The surface covered by this antibody Fv lies on a DUF4222 domain-containing protein from Enterobacterales. A helix bearing charged and polar side chains leads into a loop with an exposed leucine and valine. Neighbouring strands and loops add another leucine, two arginines and some acidic residues, so the site mixes hydrophobic patches, charges and accessible backbone.

The target sequence is: MSKLTAKQFNDKYLVGHTFIYQRSRFLRGGPTVRTLGRAKDEGERTIVEIDIHPYYIDIDTLNC

The starting heavy and light variable domains are: VH: QVQLVQSGAEVKKPGSSVKVSCKASGYTFTDSYMHWVRQAPGQGLEWIGVIIPSSGTTAYNQKFKGRATITADKSTSTAYMELSSLRSEDTAVYYCARGSSDDYDTPFVLDVWGQGTLVTVSS VL: QIQLTQSPSSLSASVGDRVTITCSASSSVFYMYWYQQKPGKAPKAWIYKNSNLASGVPSRFSGSGSGTDYTLTISSLQPEDFATYYCQQQDGAYYTFGGGTKVEIK

Here is the predicted structure of the unmutated complex.
């Protein structure tokens, strides 16, 4: 219930901002990634391009 | 019609501070990033930093972190760059430049530049 | 921090010549940008995302490259093309510029 919209994400973070890409809520850490473009709302998901595979991910998987 | 108009040239003494303004017109100020870039006489371009005007979020070239402060005033559509502890090597033309940011993954390119503000630092 | 090295730093060429300038990055980058600057004037956006021409840029200009090695090419140099060209990249939120390549009339 606390997910950011694309607009909120894009206002908070510069394109190119570094995040931790975290696919498991049980393990700390993950690879560092950078965004390559603005986030977009797509239905219930908010998608952003990143610099590593799988290249397009939900912002909910990104941690500072 | 998109335009960035900067404040006038300044002469400063070492150790002082300068604050350069950049007034935007012809577009929605909060829709784009604002960058600051400088160019010492006869030299290349050097990036100082960037701001998201809507949130005030900034990033700085490490070289200027601690000395440069970039701000934006949404009510006047004006960005500012302040540089403190000035030295002679800070003598340069200082530019503001718009970084386009829109919903279509348009790349961040510095597509509109101000006219430049010469800051001279001399004893 | 990624460093950009432009080559050559200056060149002299005649109208009609094919001119190629290069930009080498110290590590791989996703996108390269190019700017044209004439004396006493602010830079202008010229090429974005490696190969796309900015609005109003003549088709004799092209950009290419990937990874660490990028080029700007002018297929047939014109009098209005004498300027300094800068490459620029974005490493995360940080921008860096190359040192510039000055194109002069021979």
């Amino acid at each position: 219930m606390s997910k950011l919209t694309a607009k909120q994400f894009n206002d908070k973070y510069l394109v190119g901002h570094t995040f931790i890409y975290q696919r498991s809520r049980f393990l700390r850490g993950g690879p560092t990634v950078r965004t390559l473009g603005r986030a977009k709302d797509e239905g219930e998901r908010t998608i952003v391009e990143i610099d590593i595979h799988p290249y397009y991910i939900d912002i909910d998987t990104l941690n500072c | 019609q998109v335009q960035l108009v900067q404040s006038g040239a300044e002469v400063k003494k070492p150790g002082s501070s300068v604050k350069v303004s950049c007034k935007a017109s012809g577009y929605t100020f909060t829709d784009s990033y604002m960058h600051w870039v400088r160019q010492a006489p006869g030299q290349g371009l050097e990036w100082i930093g960037v701001i998201i005007p809507s949130s005030g979020t900034t990033a700085y070239n490490q070289k200027f972190k601690g000395r440069a402060t970039i701000t934006a005033d949404k009510s006047t559509s004006t960005a500012y760059m302040e540089l403190s502890s000035l030295r002679s090597e800070d003598t340069a033309v200082y530019y503001c430049a718009r970084g386009s940011s829109d919903d279509y993954d348009t790349p961040f390119v510095l597509d509109v530049w101000g006219q430049g503000t010469l800051v001279t630092v001399s004893s | 921090q990624i460093q950009l090295t432009q080559s050559p730093s200056s060149l002299s060429a005649s109208v009609g010549d094919r001119v190629t300038i290069t930009c080498s990055a110290s590590s791989s980058v996703f996108y390269m940008y190019w700017y044209q600057q004439k004396p006493g004037k602010a830079p202008k956006a010229w090429i974005y995302k490696n190969s796309n021409l900015a609005s109003g840029v003549p088709s004799r200009f092209s950009g290419s490259g990937s990874g660490t090695d990028y080029t700007l090419t002018i297929s047939s140099l014109q009098p209005e093309d004498f300027a300094t060209y800068y490459c620029q990249q974005q490493d995360g939120a940080y921008y860096t510029f190359g040192g510039g390549t000055k194109v002069e009339i021979k």

Numbering runs sequentially along each chain rather than by an antibody convention. Binder residues are labelled heavy or light. Every structure and outcome here is computed, and none rests on a binding measurement.

At the start, heavy Tyr33, Val50 and Ile52 gather with light Ala93 around target Leu14, while heavy CDR-H2 also reaches the helix at target Asp11. Each design edits the best one so far, called the incumbent, and is compared with it.

Design 1 changes heavy glycine 99 to leucine in CDR-H3, where the glycine has no steady contact with the target. Predicted affinity rises, and this becomes the incumbent. The leucine has no steady contact either, but heavy Tyr33 trades its hydrogen bond to the backbone of target Val15 for bonds to the backbone of target Asn10 and Tyr13. The heavy Asp31 backbone also bonds to target Arg38. The benefit is probably indirect, through loop shape or the seating of the binder.

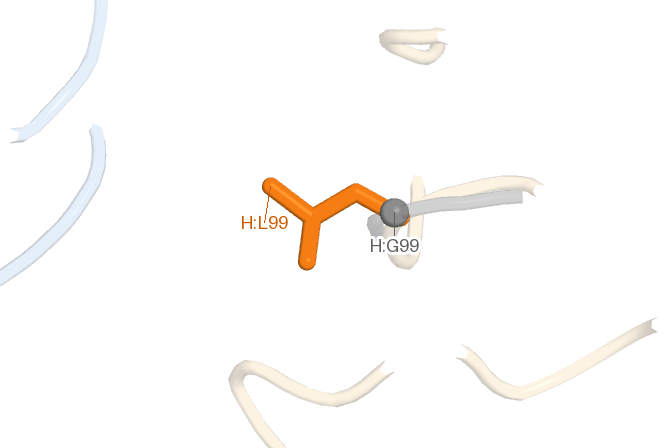
Heavy glycine 99 to leucine, with the old binder laid onto the new pose, the old residue gray and the new orange; target residues, blue in close-ups, are too distant to appear. Here and below, any dashes link polar atoms that lie close in one sampled model; some don't hold up in repeat predictions, and the text doesn't count them.

Design 2 takes light glutamine 90 to glycine in CDR-L3. The glutamine hydrogen-bonds to the backbone of target Val15. Predicted binding is weaker. Glycine offers no lasting contact in exchange, suggesting that this position needs a side chain that reaches the target loop.

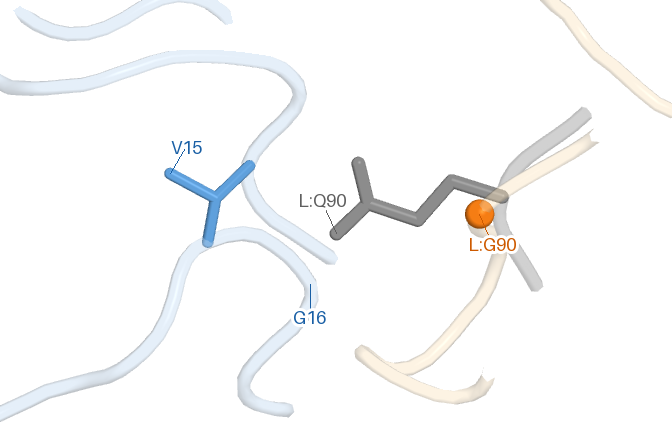
Light glutamine 90 to glycine, beside target Val15 and Gly16.

Design 3 changes light tyrosine 31 to asparagine in CDR-L1. The tyrosine lies against target Leu36 and Glu49 and hydrogen-bonds to the latter. The result is a predicted loss. Asparagine only grazes target Leu36, and is probably too short to replace either the ring's packing or the hydroxyl's bond.

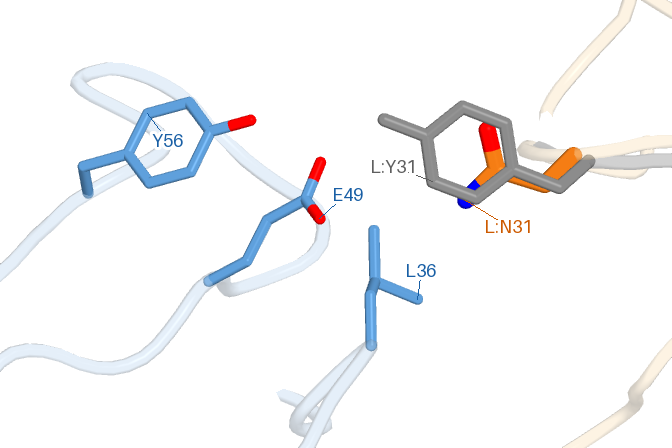
Light tyrosine 31 to asparagine, with target Leu36, Glu49 and Tyr56.

In design 4 the edit is light glycine 92 to aspartate, at a CDR-L3 position that brushes target Val15, Gly16 and Arg34. Predicted affinity falls. The aspartate makes only glancing contact with target Gly16 and Arg34. Although new contacts appear elsewhere, light Gln90 loses its hydrogen bond, and salt bridges break between light Asp91 and target Arg34 and between light Lys49 and target Glu49. A side chain here may distort the loop and displace its neighbours.

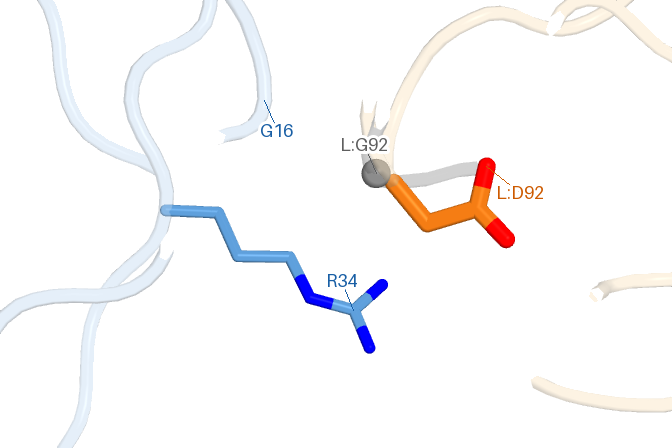
Light glycine 92 to aspartate, near target Gly16 and Arg34.

Design 5 pairs heavy serine 55 to asparagine in CDR-H2 with heavy aspartate 102 to serine in CDR-H3. The original serine bonds to the backbone of target Asp11, and the aspartate just reaches target Arg38. Together the edits give a predicted loss. The asparagine keeps the backbone bond, heavy Ser102 has no stable contact, and heavy Asp31 gains a salt bridge to target Lys7. Removing negative charge near the arginine may be the cost, but the edits are not separated.

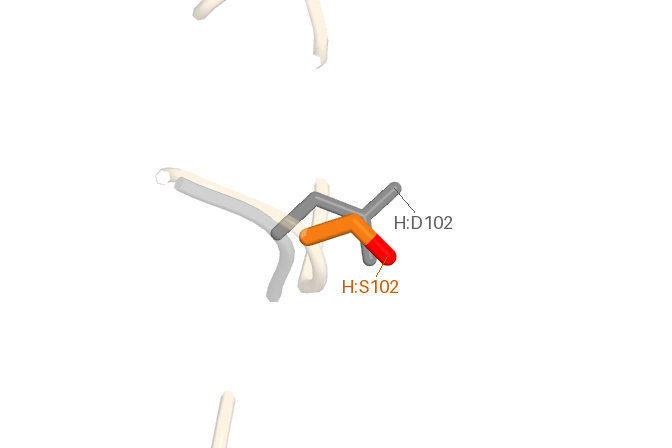
Heavy aspartate 102 to serine, with no target residue near enough to draw.

Design 6 combines heavy tyrosine 104 to phenylalanine in CDR-H3 with light lysine 49 to tryptophan in CDR-L2. The tyrosine rests on target Lys40, and the light-chain lysine forms a salt bridge with target Glu49. Predicted binding weakens. Neither replacement holds a contact with the target, so either loss could be responsible.

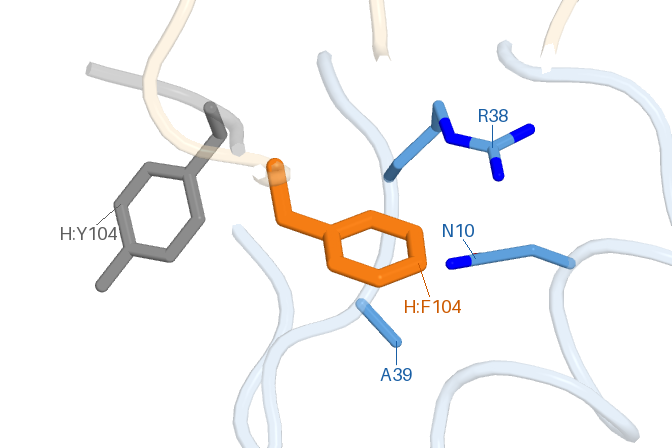
Heavy tyrosine 104 to phenylalanine, with the old binder laid onto the new pose near target Asn10, Arg38 and Ala39.

Design 7 changes only heavy tyrosine 104 to threonine, replacing the same ring on target Lys40. Predicted affinity is essentially unchanged, and the incumbent stays. Threonine loses the contact, while heavy Asp102 gains a bond to the backbone of target Arg38. The ring seems dispensable, which casts suspicion on the light-chain edit in design 6 without proving the case.

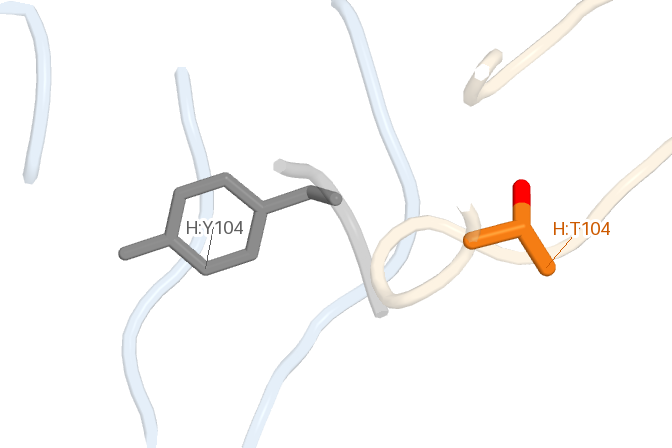
Heavy tyrosine 104 to threonine, with the old binder laid onto the new pose and no target residue close enough to show.

Design 8 takes heavy phenylalanine 108 to glutamate in CDR-H3, where the ring sits against target Val15. This brings a predicted gain and is carried forward. The glutamate lies against target Gly37 and engages target Arg38 through both a salt bridge and a bond to its backbone. Heavy Leu99 now packs against that arginine, and the heavy Ser100 backbone bonds to it as heavy Asp31 lets go. Matching the arginine's charge and backbone appears to be worth more than the old hydrophobic contact.

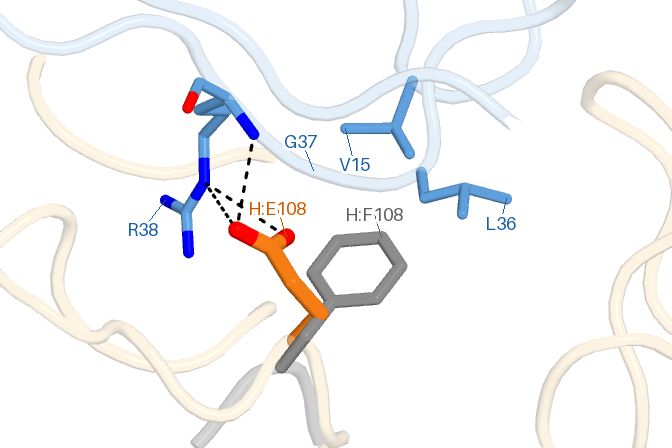
Heavy phenylalanine 108 to glutamate, among target Val15, Leu36, Gly37 and Arg38.

Design 9 changes heavy leucine 99 to glycine and light glutamine 90 to tyrosine. The leucine contacts target Arg38, and the glutamine bonds to the backbone of target Val15. Predicted affinity falls sharply. The binder can no longer be placed reliably, so contacts cannot explain the result. Undoing the edit from design 1 plausibly contributes, and the bulky tyrosine may too.

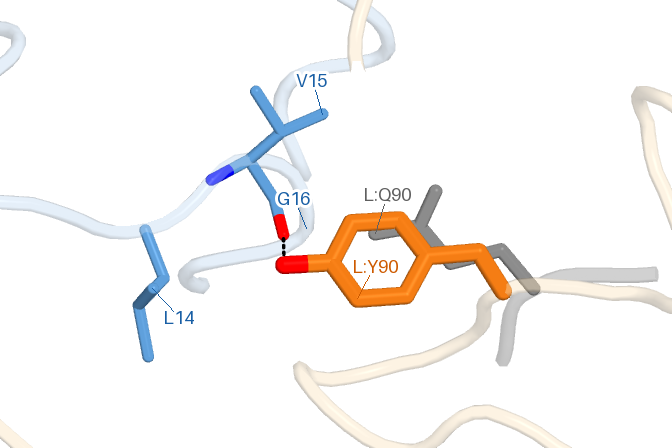
Light glutamine 90 to tyrosine, with target Leu14, Val15 and Gly16.

Design 10 joins heavy serine 54 to alanine in CDR-H2 with light alanine 93 to arginine in CDR-L3. The serine hydrogen-bonds to target Asp11, and the light-chain alanine touches target Leu14. Predicted binding is stronger, and both edits enter the incumbent. Heavy Ala54 packs against target Asp11, while light Arg93 extends across target Leu14, Gly16 and His17. The wider coverage may outweigh the lost hydrogen bond, though neither edit can be credited alone.

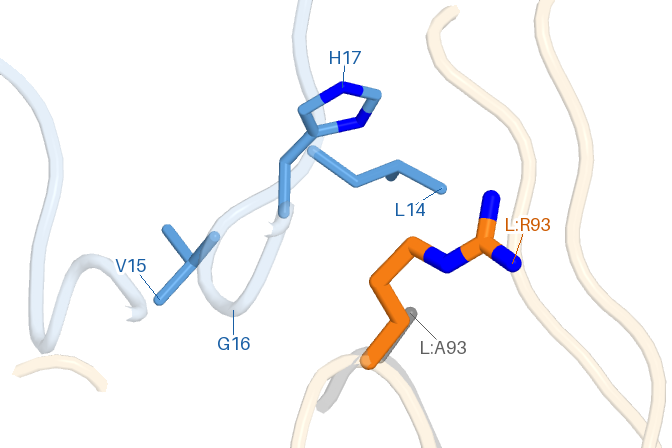
Light alanine 93 to arginine, alongside target Leu14, Val15, Gly16 and His17.

Design 11 changes heavy leucine 99 to glutamine, at the point where the leucine meets target Arg38. A predicted loss follows. Glutamine only skims target Val15, and despite some added packing elsewhere, heavy Glu108 loses its salt bridge and heavy Tyr33 its packing against target Asn10. As glycine also fares worse here, hydrophobic bulk probably helps organise the surrounding contacts.

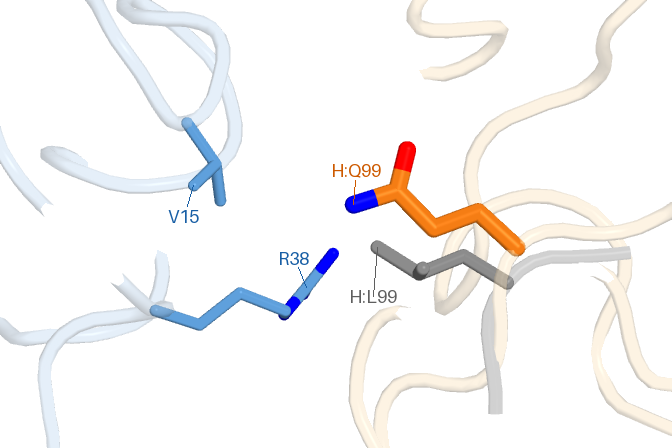
Heavy leucine 99 to glutamine, with target Val15 and Arg38.

Design 12 takes light glutamine 90 to leucine, replacing the amide that bonds to the backbone of target Val15. Predicted affinity holds about level, and the incumbent keeps its glutamine. Leucine packs against the same valine. Packing can apparently stand in for the hydrogen bond, whereas glycine supplies neither.

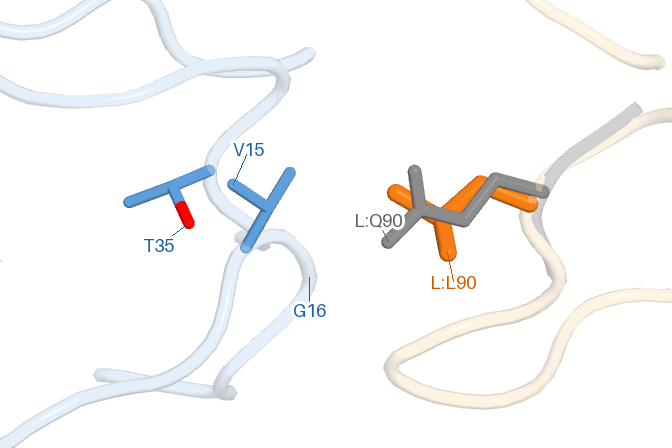
Light glutamine 90 to leucine, near target Val15, Gly16 and Thr35.

Design 13 combines light phenylalanine 30 to isoleucine in CDR-L1 with light aspartate 91 to tryptophan in CDR-L3. The phenylalanine covers target Leu36, Asp51 and Tyr55, and the aspartate pairs with target Arg34. Predicted binding is weaker. Isoleucine no longer reaches target Tyr55, and tryptophan leans on the arginine without a salt bridge. Reduced reach, lost charge pairing or both may account for this.

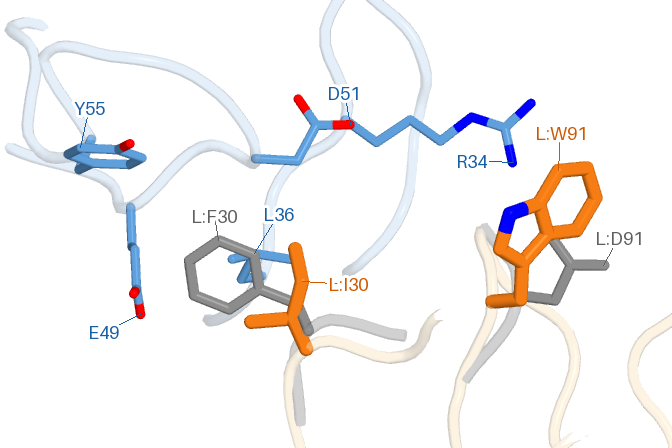
Light phenylalanine 30 to isoleucine and light aspartate 91 to tryptophan, with target Arg34, Leu36, Glu49, Asp51 and Tyr55.

Design 14 changes heavy tyrosine 33 to phenylalanine in CDR-H1 and light glycine 92 to arginine. The tyrosine bonds to the backbone of target Asn10 and Tyr13 and packs against target Asn10, Leu14 and Arg38. The glycine lightly contacts target Val15, Gly16 and Arg34. The predicted loss is large. Phenylalanine keeps the packing but lacks the hydroxyl for those bonds. Light Arg92 brings positive charge beside target Arg34, and light Gln90 loses its bond. Either edit could be costly, and contacts gained elsewhere do not compensate.

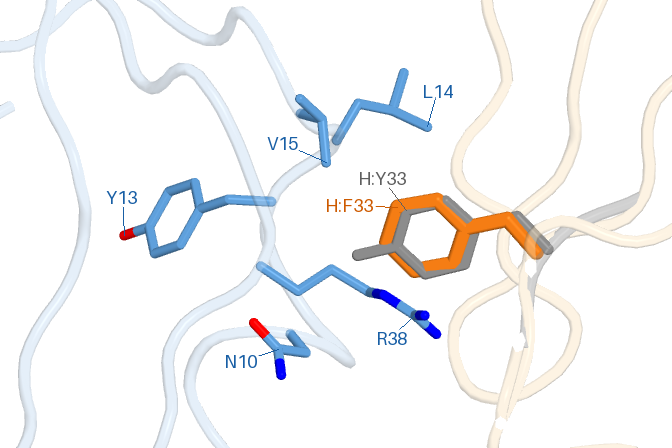
Heavy tyrosine 33 to phenylalanine, among target Asn10, Tyr13, Leu14, Val15 and Arg38.

Design 15 pairs heavy serine 55 to asparagine with light glycine 92 to glutamate. The serine bonds to the backbone of target Asp11, and the glycine brushes target Val15, Gly16 and Arg34. Predicted affinity falls steeply. Asparagine again preserves the bond, and glutamate lies against target Arg34, but the light Gln90 bond disappears. Since opposite charges accompany the same disruption, crowding at light position 92 is a plausible cause, although the heavy edit may share the blame.

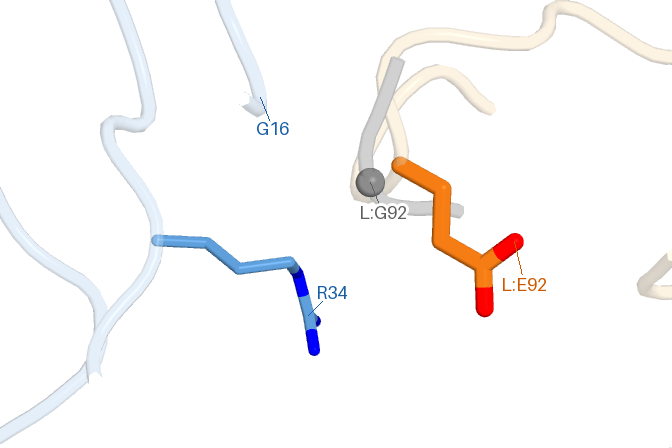
Light glycine 92 to glutamate, beside target Gly16 and Arg34.

Design 16 applies light glycine 92 to aspartate alone to the current incumbent, where the glycine makes the same faint contacts. Predicted binding weakens. Aspartate scarcely meets target Gly16 and Arg34, the light Gln90 bond and light Asp91 salt bridge vanish, and light Arg93 leaves target His17. As in design 4, the loop seems to depend on glycine's small size or backbone freedom.

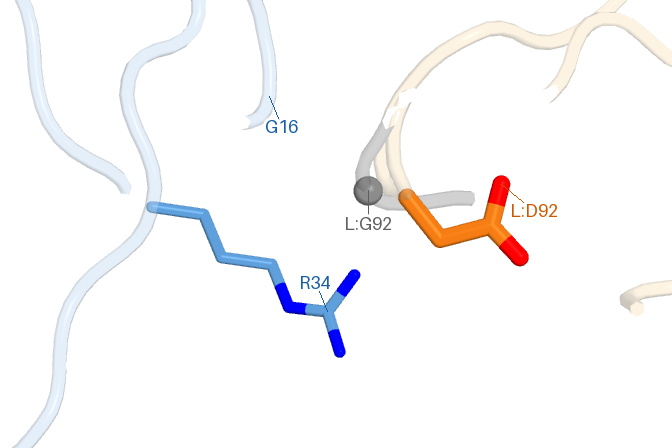
Light glycine 92 to aspartate, with target Gly16 and Arg34.

The best design overall is design 10, whose predicted binding is far stronger than that of the start and whose interface is modelled with confidence. It carries heavy serine 54 to alanine, heavy glycine 99 to leucine, heavy phenylalanine 108 to glutamate and light alanine 93 to arginine.

Its sequence is: VH: QVQLVQSGAEVKKPGSSVKVSCKASGYTFTDSYMHWVRQAPGQGLEWIGVIIPASGTTAYNQKFKGRATITADKSTSTAYMELSSLRSEDTAVYYCARLSSDDYDTPEVLDVWGQGTLVTVSS VL: QIQLTQSPSSLSASVGDRVTITCSASSSVFYMYWYQQKPGKAPKAWIYKNSNLASGVPSRFSGSGSGTDYTLTISSLQPEDFATYYCQQQDGRYYTFGGGTKVEIK

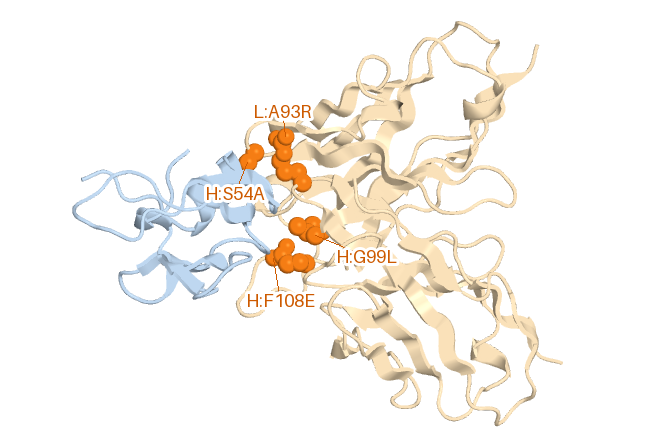
The whole final complex, with the target pale blue, the binder pale orange and side chains that differ from the start as orange spheres.

Against this target, the predictions favor surrounding target Arg38 with an acidic side chain at heavy 108 and a hydrophobic leucine at heavy 99. They favor keeping target Leu14 enclosed by heavy Tyr33, Val50 and Ile52, with the tyrosine hydroxyl available to the target backbone. Alanine at heavy 54 and arginine at light 93 are favored as a pair.

On the light chain, the predictions favor tyrosine at 31 for target Leu36 and Glu49, and glutamine or leucine at 90 to reach target Val15. Paired edits give less certain support for an aromatic ring at light 30, an acid at light 91 facing target Arg34, and lysine at light 49 facing target Glu49. Heavy 104 can do without its ring. The changes to avoid are glycine or a polar amide at heavy 99, cutting back the side chains at light 31 or 90, and replacing light Gly92 with a charged residue, even one that seems to complement the nearby arginine.